The target is a POTRA domain of outer membrane protein assembly factor BamA from Haemophilus influenzae.

Target sequence: FVAKDIRVDGVQGDLEQQIRASLPVRAGQRVTDNDVANIVRSLFVSGRFDDVKAHQEGDVLVVSVVAK

Starting antibody Fv, numbered sequentially along each chain: VH: QVQLVQSGAEVKKPGSSVKVSCKASGGTSSSYGIHWVRQAPGQGLEWIGRILPLLGIINYNQKFKGRATITADKSTSTAYMELSSLRSEDTAVYYCARASLSSGIPFAYWGQGTLVTVSS VL: QIQLTQSPSSLSASVGDRVTITCSASSSVNSVYWYQQKPGKAPKAWIYYTDKLESGVPSRFSGSGSGTDYTLTISSLQPEDFATYYCQQESSDYFTFGGGTKVEIK

All structures and effects on binding are computed estimates, untested by experiment.

## Candidate 1: two tyrosines

Q: What does heavy-chain S29Y/L54Y do in CDR-H1 and CDR-H2?

A: It is predicted to destabilize the complex relative to the start. Position 29 loses its hydrogen bond to target Asp14. Tyr54 gains one and keeps leucine's backbone bonds to target Gln18 and Arg48, but no longer lies against target Leu15. Either mutation could be responsible.

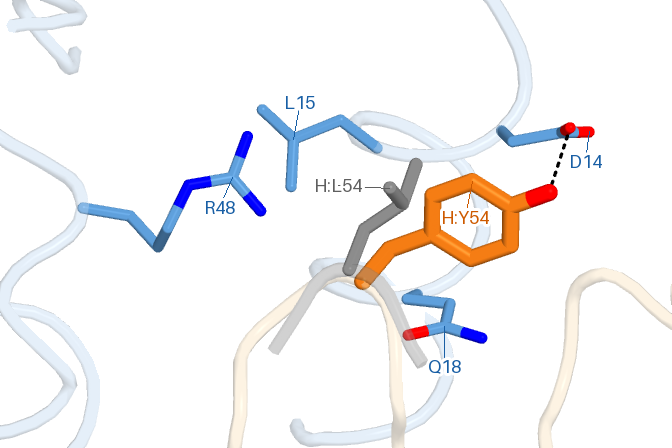
Heavy-chain L54Y with target Asp14, Leu15, Gln18 and Arg48; the old side chain is gray, the new orange and target residues blue. Here and below, any dashes link polar atoms that lie close in one sampled model; only those that persist from model to model count as bonds in the text.

## Candidate 2: a ring in CDR-L1

Q: How does light-chain N30Y fare?

A: The modelled interface deteriorates. Asn30 rests against target Gln29, whereas Tyr30 contacts and hydrogen-bonds to target Thr32 and Asp35. Meanwhile, heavy-chain Ser29 and Leu52 lose contacts with target Asp14 and Ala21, respectively, suggesting that a shifted pose costs more than it gains.

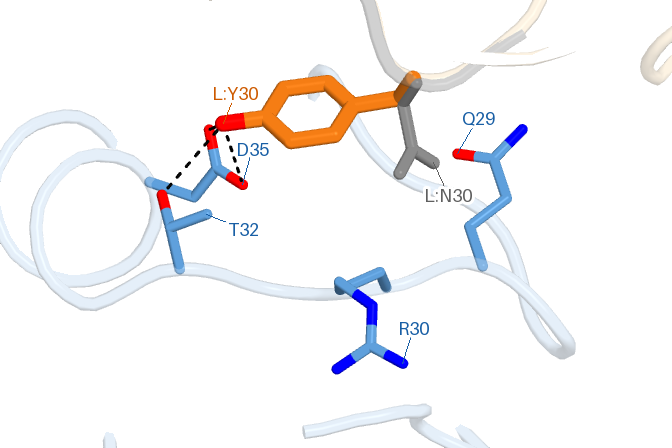
Light-chain N30Y with target Gln29, Arg30, Thr32 and Asp35, the old binder overlaid on the new pose.

## Candidate 3: exchanging isomers

Q: What follows from heavy-chain L54I/I57L in CDR-H2?

A: This is expected to be a much weaker binder, so the start remains the running best. Leu54 nestles against Asp14, Leu15 and Gln18 on a target helix, while Ile57 only grazes target Ser22. The mutant cannot be placed reliably; perhaps isoleucine's branch near the backbone fits that helix poorly.

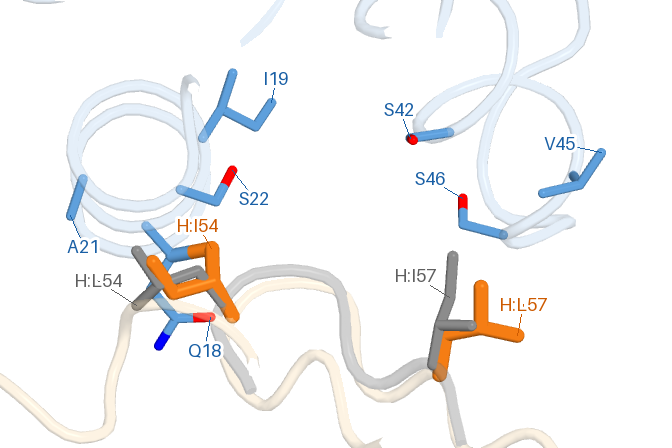
Heavy-chain L54I/I57L with target Gln18, Ile19, Ser22 and Ser46, the old binder overlaid on the new pose.

## Candidate 4: acid to amide

Q: What about light-chain D93N in CDR-L3?

A: It is predicted to stabilize the complex and becomes the running best. Asp93 has no lasting partner, but Asn93 hydrogen-bonds to target Arg26 and the backbone of Ser22 and Leu23. An amide can donate hydrogen bonds to backbone carbonyls, as a carboxylate cannot, which probably explains the gain. Heavy-chain Arg50 also picks up a bond to the backbone of target Ala21, though it now sits near the like-charged Arg26.

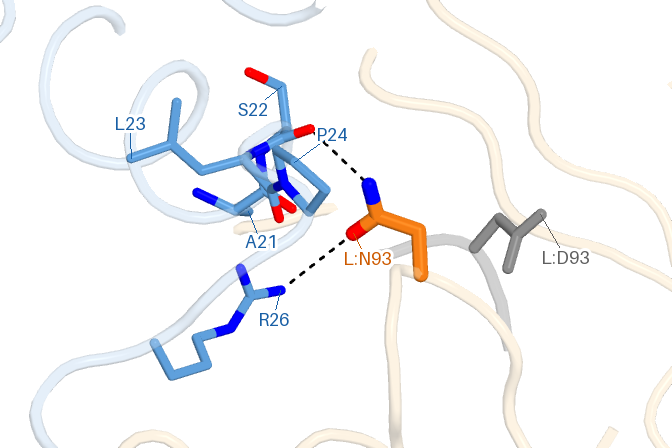
Light-chain D93N with target Ala21, Ser22, Leu23, Pro24 and Arg26.

## Candidate 5: reversing a charge

Q: How does the complex respond to light-chain E90K, also in CDR-L3?

A: The mutation is predicted to be very harmful. Glu90 forms a salt bridge with target Arg26; Lys90 instead bonds to the backbone of target Ala21 and Leu23. Those bonds apparently cannot repay the cost of turning an attracting charge into a repelling one.

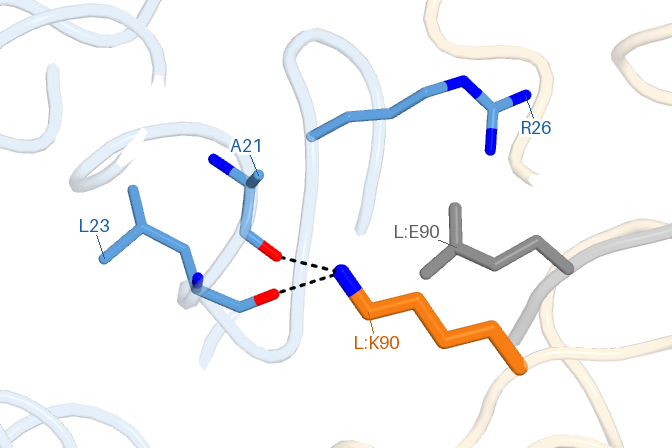
Light-chain E90K with target Ala21, Leu23 and Arg26.

## Candidate 6: proline to serine

Q: What is the effect of heavy-chain P53S in CDR-H2?

A: It is predicted to be harmless but no improvement, and is not kept. Pro53 just brushes target Gln18, while Ser53 makes a backbone hydrogen bond to it. An added bond may bring little when both partners could otherwise bond to water.

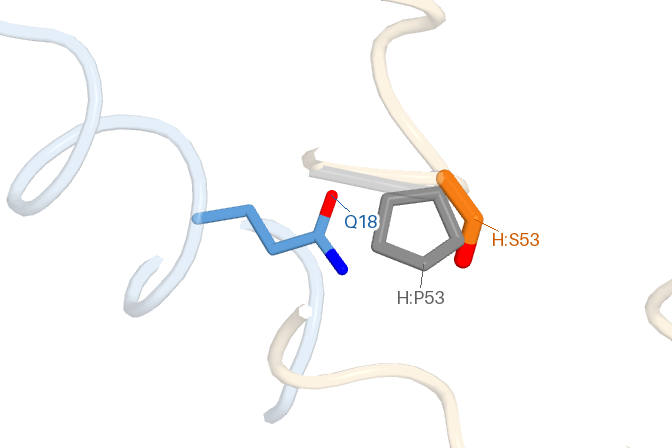
Heavy-chain P53S with target Gln18.

## Candidate 7: arginine to serine

Q: What happens with heavy-chain R50S in CDR-H2?

A: The modelled interface deteriorates sharply, and no trustworthy pose emerges. Serine removes a positive charge near target Arg26, but is presumably too short to reproduce arginine's hydrogen bond to the backbone of target Ala21.

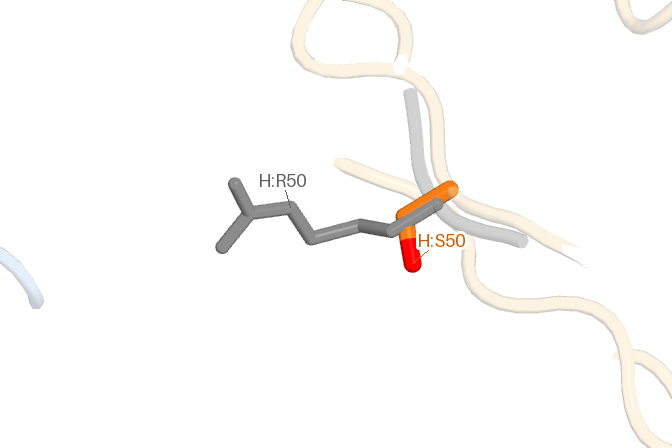
Heavy-chain R50S, the old binder overlaid on the new pose, with no target residue close enough to draw.

## Candidate 8: a ring and a hydroxyl

Q: And heavy-chain R50F/L52S?

A: The pair is predicted to destabilize the complex greatly. Phenylalanine cannot supply Arg50's hydrogen bond, and serine offers little of the surface that Leu52 lays against the target helix around Ser22. With the mutant's placement uncertain, both explanations remain inferences.

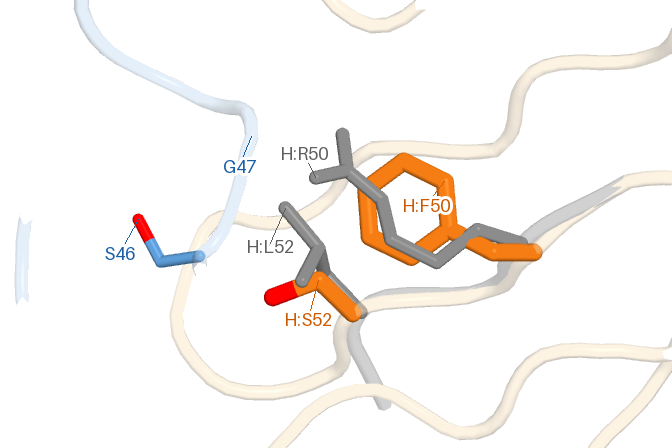
Heavy-chain R50F/L52S with target Ser46 and Gly47, the old binder overlaid on the new pose.

## Candidate 9: CDR-H3 and CDR-L1

Q: What comes of heavy-chain G104E with light-chain N30Y?

A: The result is expected to be a stronger binder, and both mutations join light-chain D93N in the running best. Like the glycine it replaces, Glu104 holds no persistent contact. Tyr30 preserves asparagine's contact with Gln29 on a target strand and adds a hydrogen bond to the neighboring Arg30 backbone. Tyrosine sits differently in candidate 2, so its value seems to depend on context, perhaps on Asn93 or Glu104.

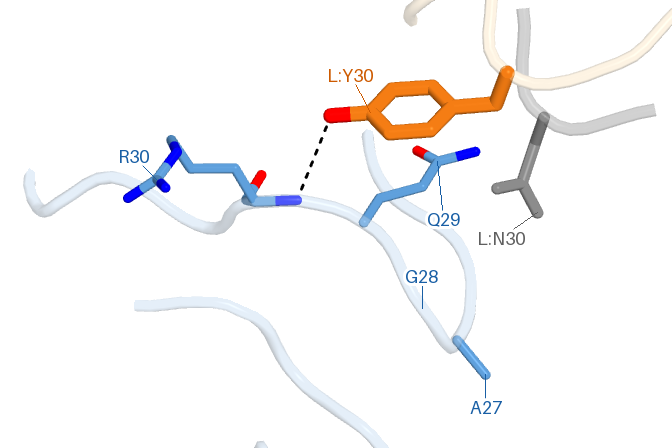
Light-chain N30Y with target Ala27, Gly28, Gln29 and Arg30.

## Candidate 10: arginine to leucine

Q: How does heavy-chain R50L compare with the running best?

A: A much weaker binder is expected. Leu50 loses arginine's bond to the backbone of target Ala21 and finds no other partner. Light-chain Asn93 takes up a bond there, but heavy-chain Ser31 lets go of target Asp14, and heavy-chain Leu55 loses its backbone bond to target Gln18. Arg50 may therefore help align the heavy chain along the helix.

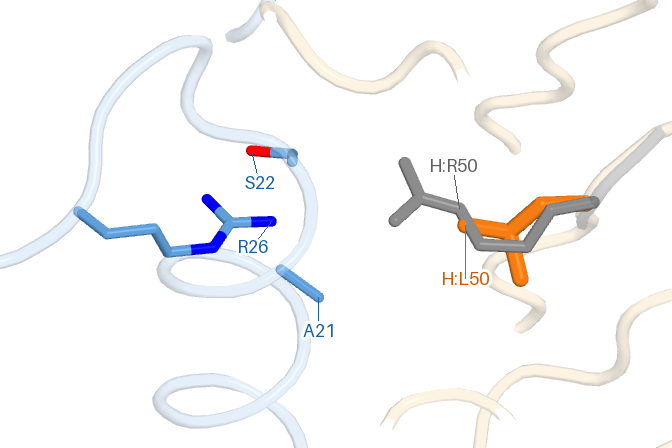
Heavy-chain R50L with target Ala21, Ser22 and Arg26.

## Candidate 11: threonine and asparagine

Q: What if heavy-chain S103T accompanies light-chain Y30N?

A: The combination is predicted to be harmful. Position 103 in CDR-H3 has no regular partner either way. Asn30 only skims target Gln29 and lacks tyrosine's bond to the Arg30 backbone, making it the likelier cause, although it is not tested alone.

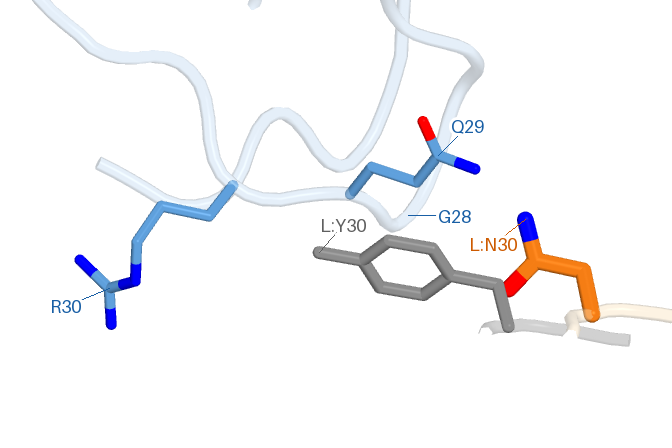
Light-chain Y30N with target Gly28, Gln29 and Arg30.

## Candidate 12: two nonpolar side chains

Q: Where does heavy-chain R50M with light-chain N93L lead?

A: The modelled interface deteriorates severely. Met50 loses arginine's hold on target Ala21, and Leu93 merely leans on target Ser22, giving up asparagine's hydrogen bonds. This stretch of target backbone appears to need polar partners.

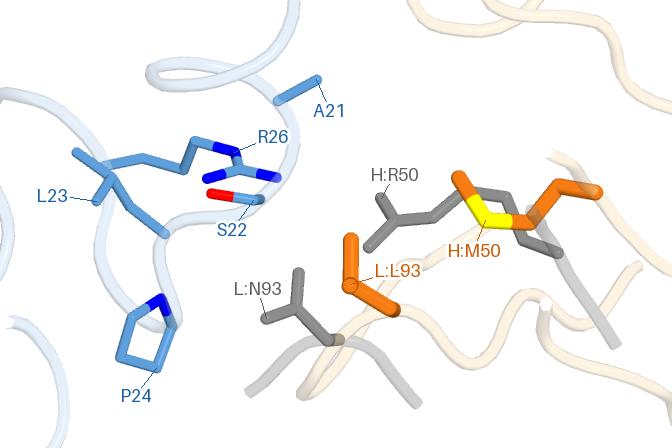
Light-chain N93L and heavy-chain R50M with target Ala21, Ser22, Leu23 and Arg26.

## Candidate 13: redistributing charge

Q: What do heavy-chain S31R and light-chain E90A do together?

A: Predicted stability is about unchanged, and neither is carried forward. In CDR-H1, Arg31 turns serine's hydrogen bond with target Asp14 into a salt bridge, while Ala90 surrenders the bridge to target Arg26. The effects may cancel, or both may be small.

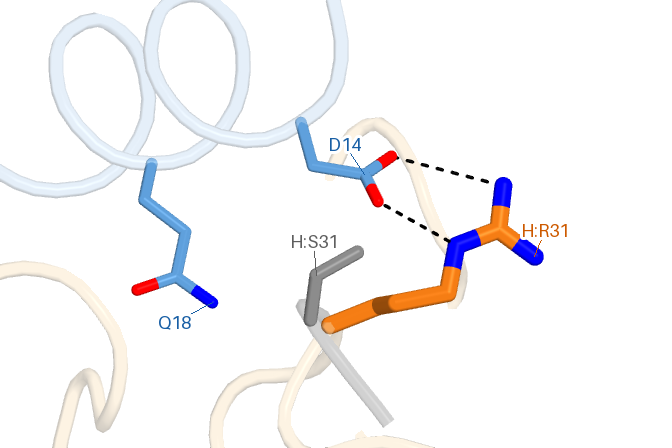
Heavy-chain S31R with target Asp14 and Gln18.

## Candidate 14: two charges in CDR-H3

Q: How does heavy-chain S102K/A108D turn out?

A: It is predicted to be slightly helpful and becomes the running best. Neither position consistently touches the target before or after. Heavy-chain Glu104 now settles against target Ala21, hinting at a loop adjustment, but the contacts give no direct explanation.

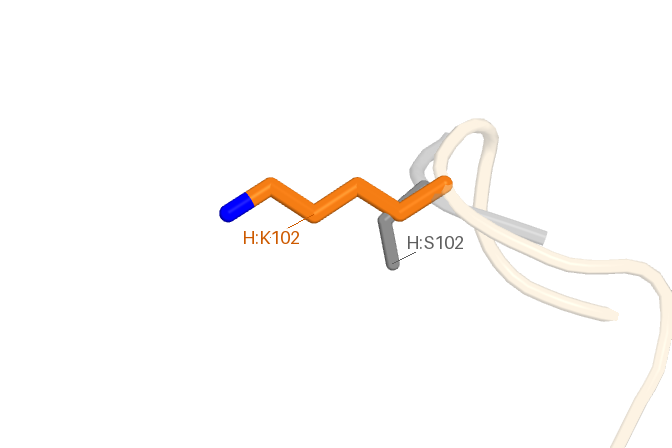
Heavy-chain S102K, with no target residue close enough to draw.

## What the predictions favor

The overall best is candidate 14, carrying heavy-chain S102K/G104E/A108D and light-chain N30Y/D93N: VH: QVQLVQSGAEVKKPGSSVKVSCKASGGTSSSYGIHWVRQAPGQGLEWIGRILPLLGIINYNQKFKGRATITADKSTSTAYMELSSLRSEDTAVYYCARASLKSEIPFDYWGQGTLVTVSS VL: QIQLTQSPSSLSASVGDRVTITCSASSSVYSVYWYQQKPGKAPKAWIYYTDKLESGVPSRFSGSGSGTDYTLTISSLQPEDFATYYCQQESSNYFTFGGGTKVEIK

Its interface is modelled with confidence, and it is expected to be a much stronger binder than the start.

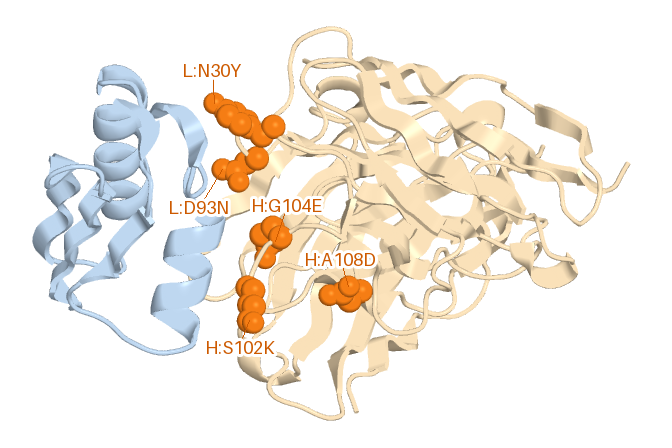
The whole final complex, target pale blue and binder pale orange, with side chains that differ from the start as orange spheres.

The predictions favor nonpolar side chains along the target helix from Asp14 to Ser22, supplied by heavy-chain Leu52, Leu54 and Leu55, though none is probed alone. Heavy-chain Ser31 gives target Asp14 a polar partner.

The clearest preference is for hydrogen-bond donors facing the target backbone from Ala21 to Leu23: heavy-chain Arg50 and light-chain Asn93. With these and heavy-chain Glu104 present, light-chain Tyr30 appears to suit the target strand at Gln29 and Arg30. Light-chain Glu90 complements target Arg26, although alanine is tolerated alongside heavy-chain S31R.

The predictions argue against lysine at light-chain position 90, against the tested pairs that alter heavy-chain Leu52 or Leu54, and above all against small or nonpolar replacements for heavy-chain Arg50, despite the like charge beside it.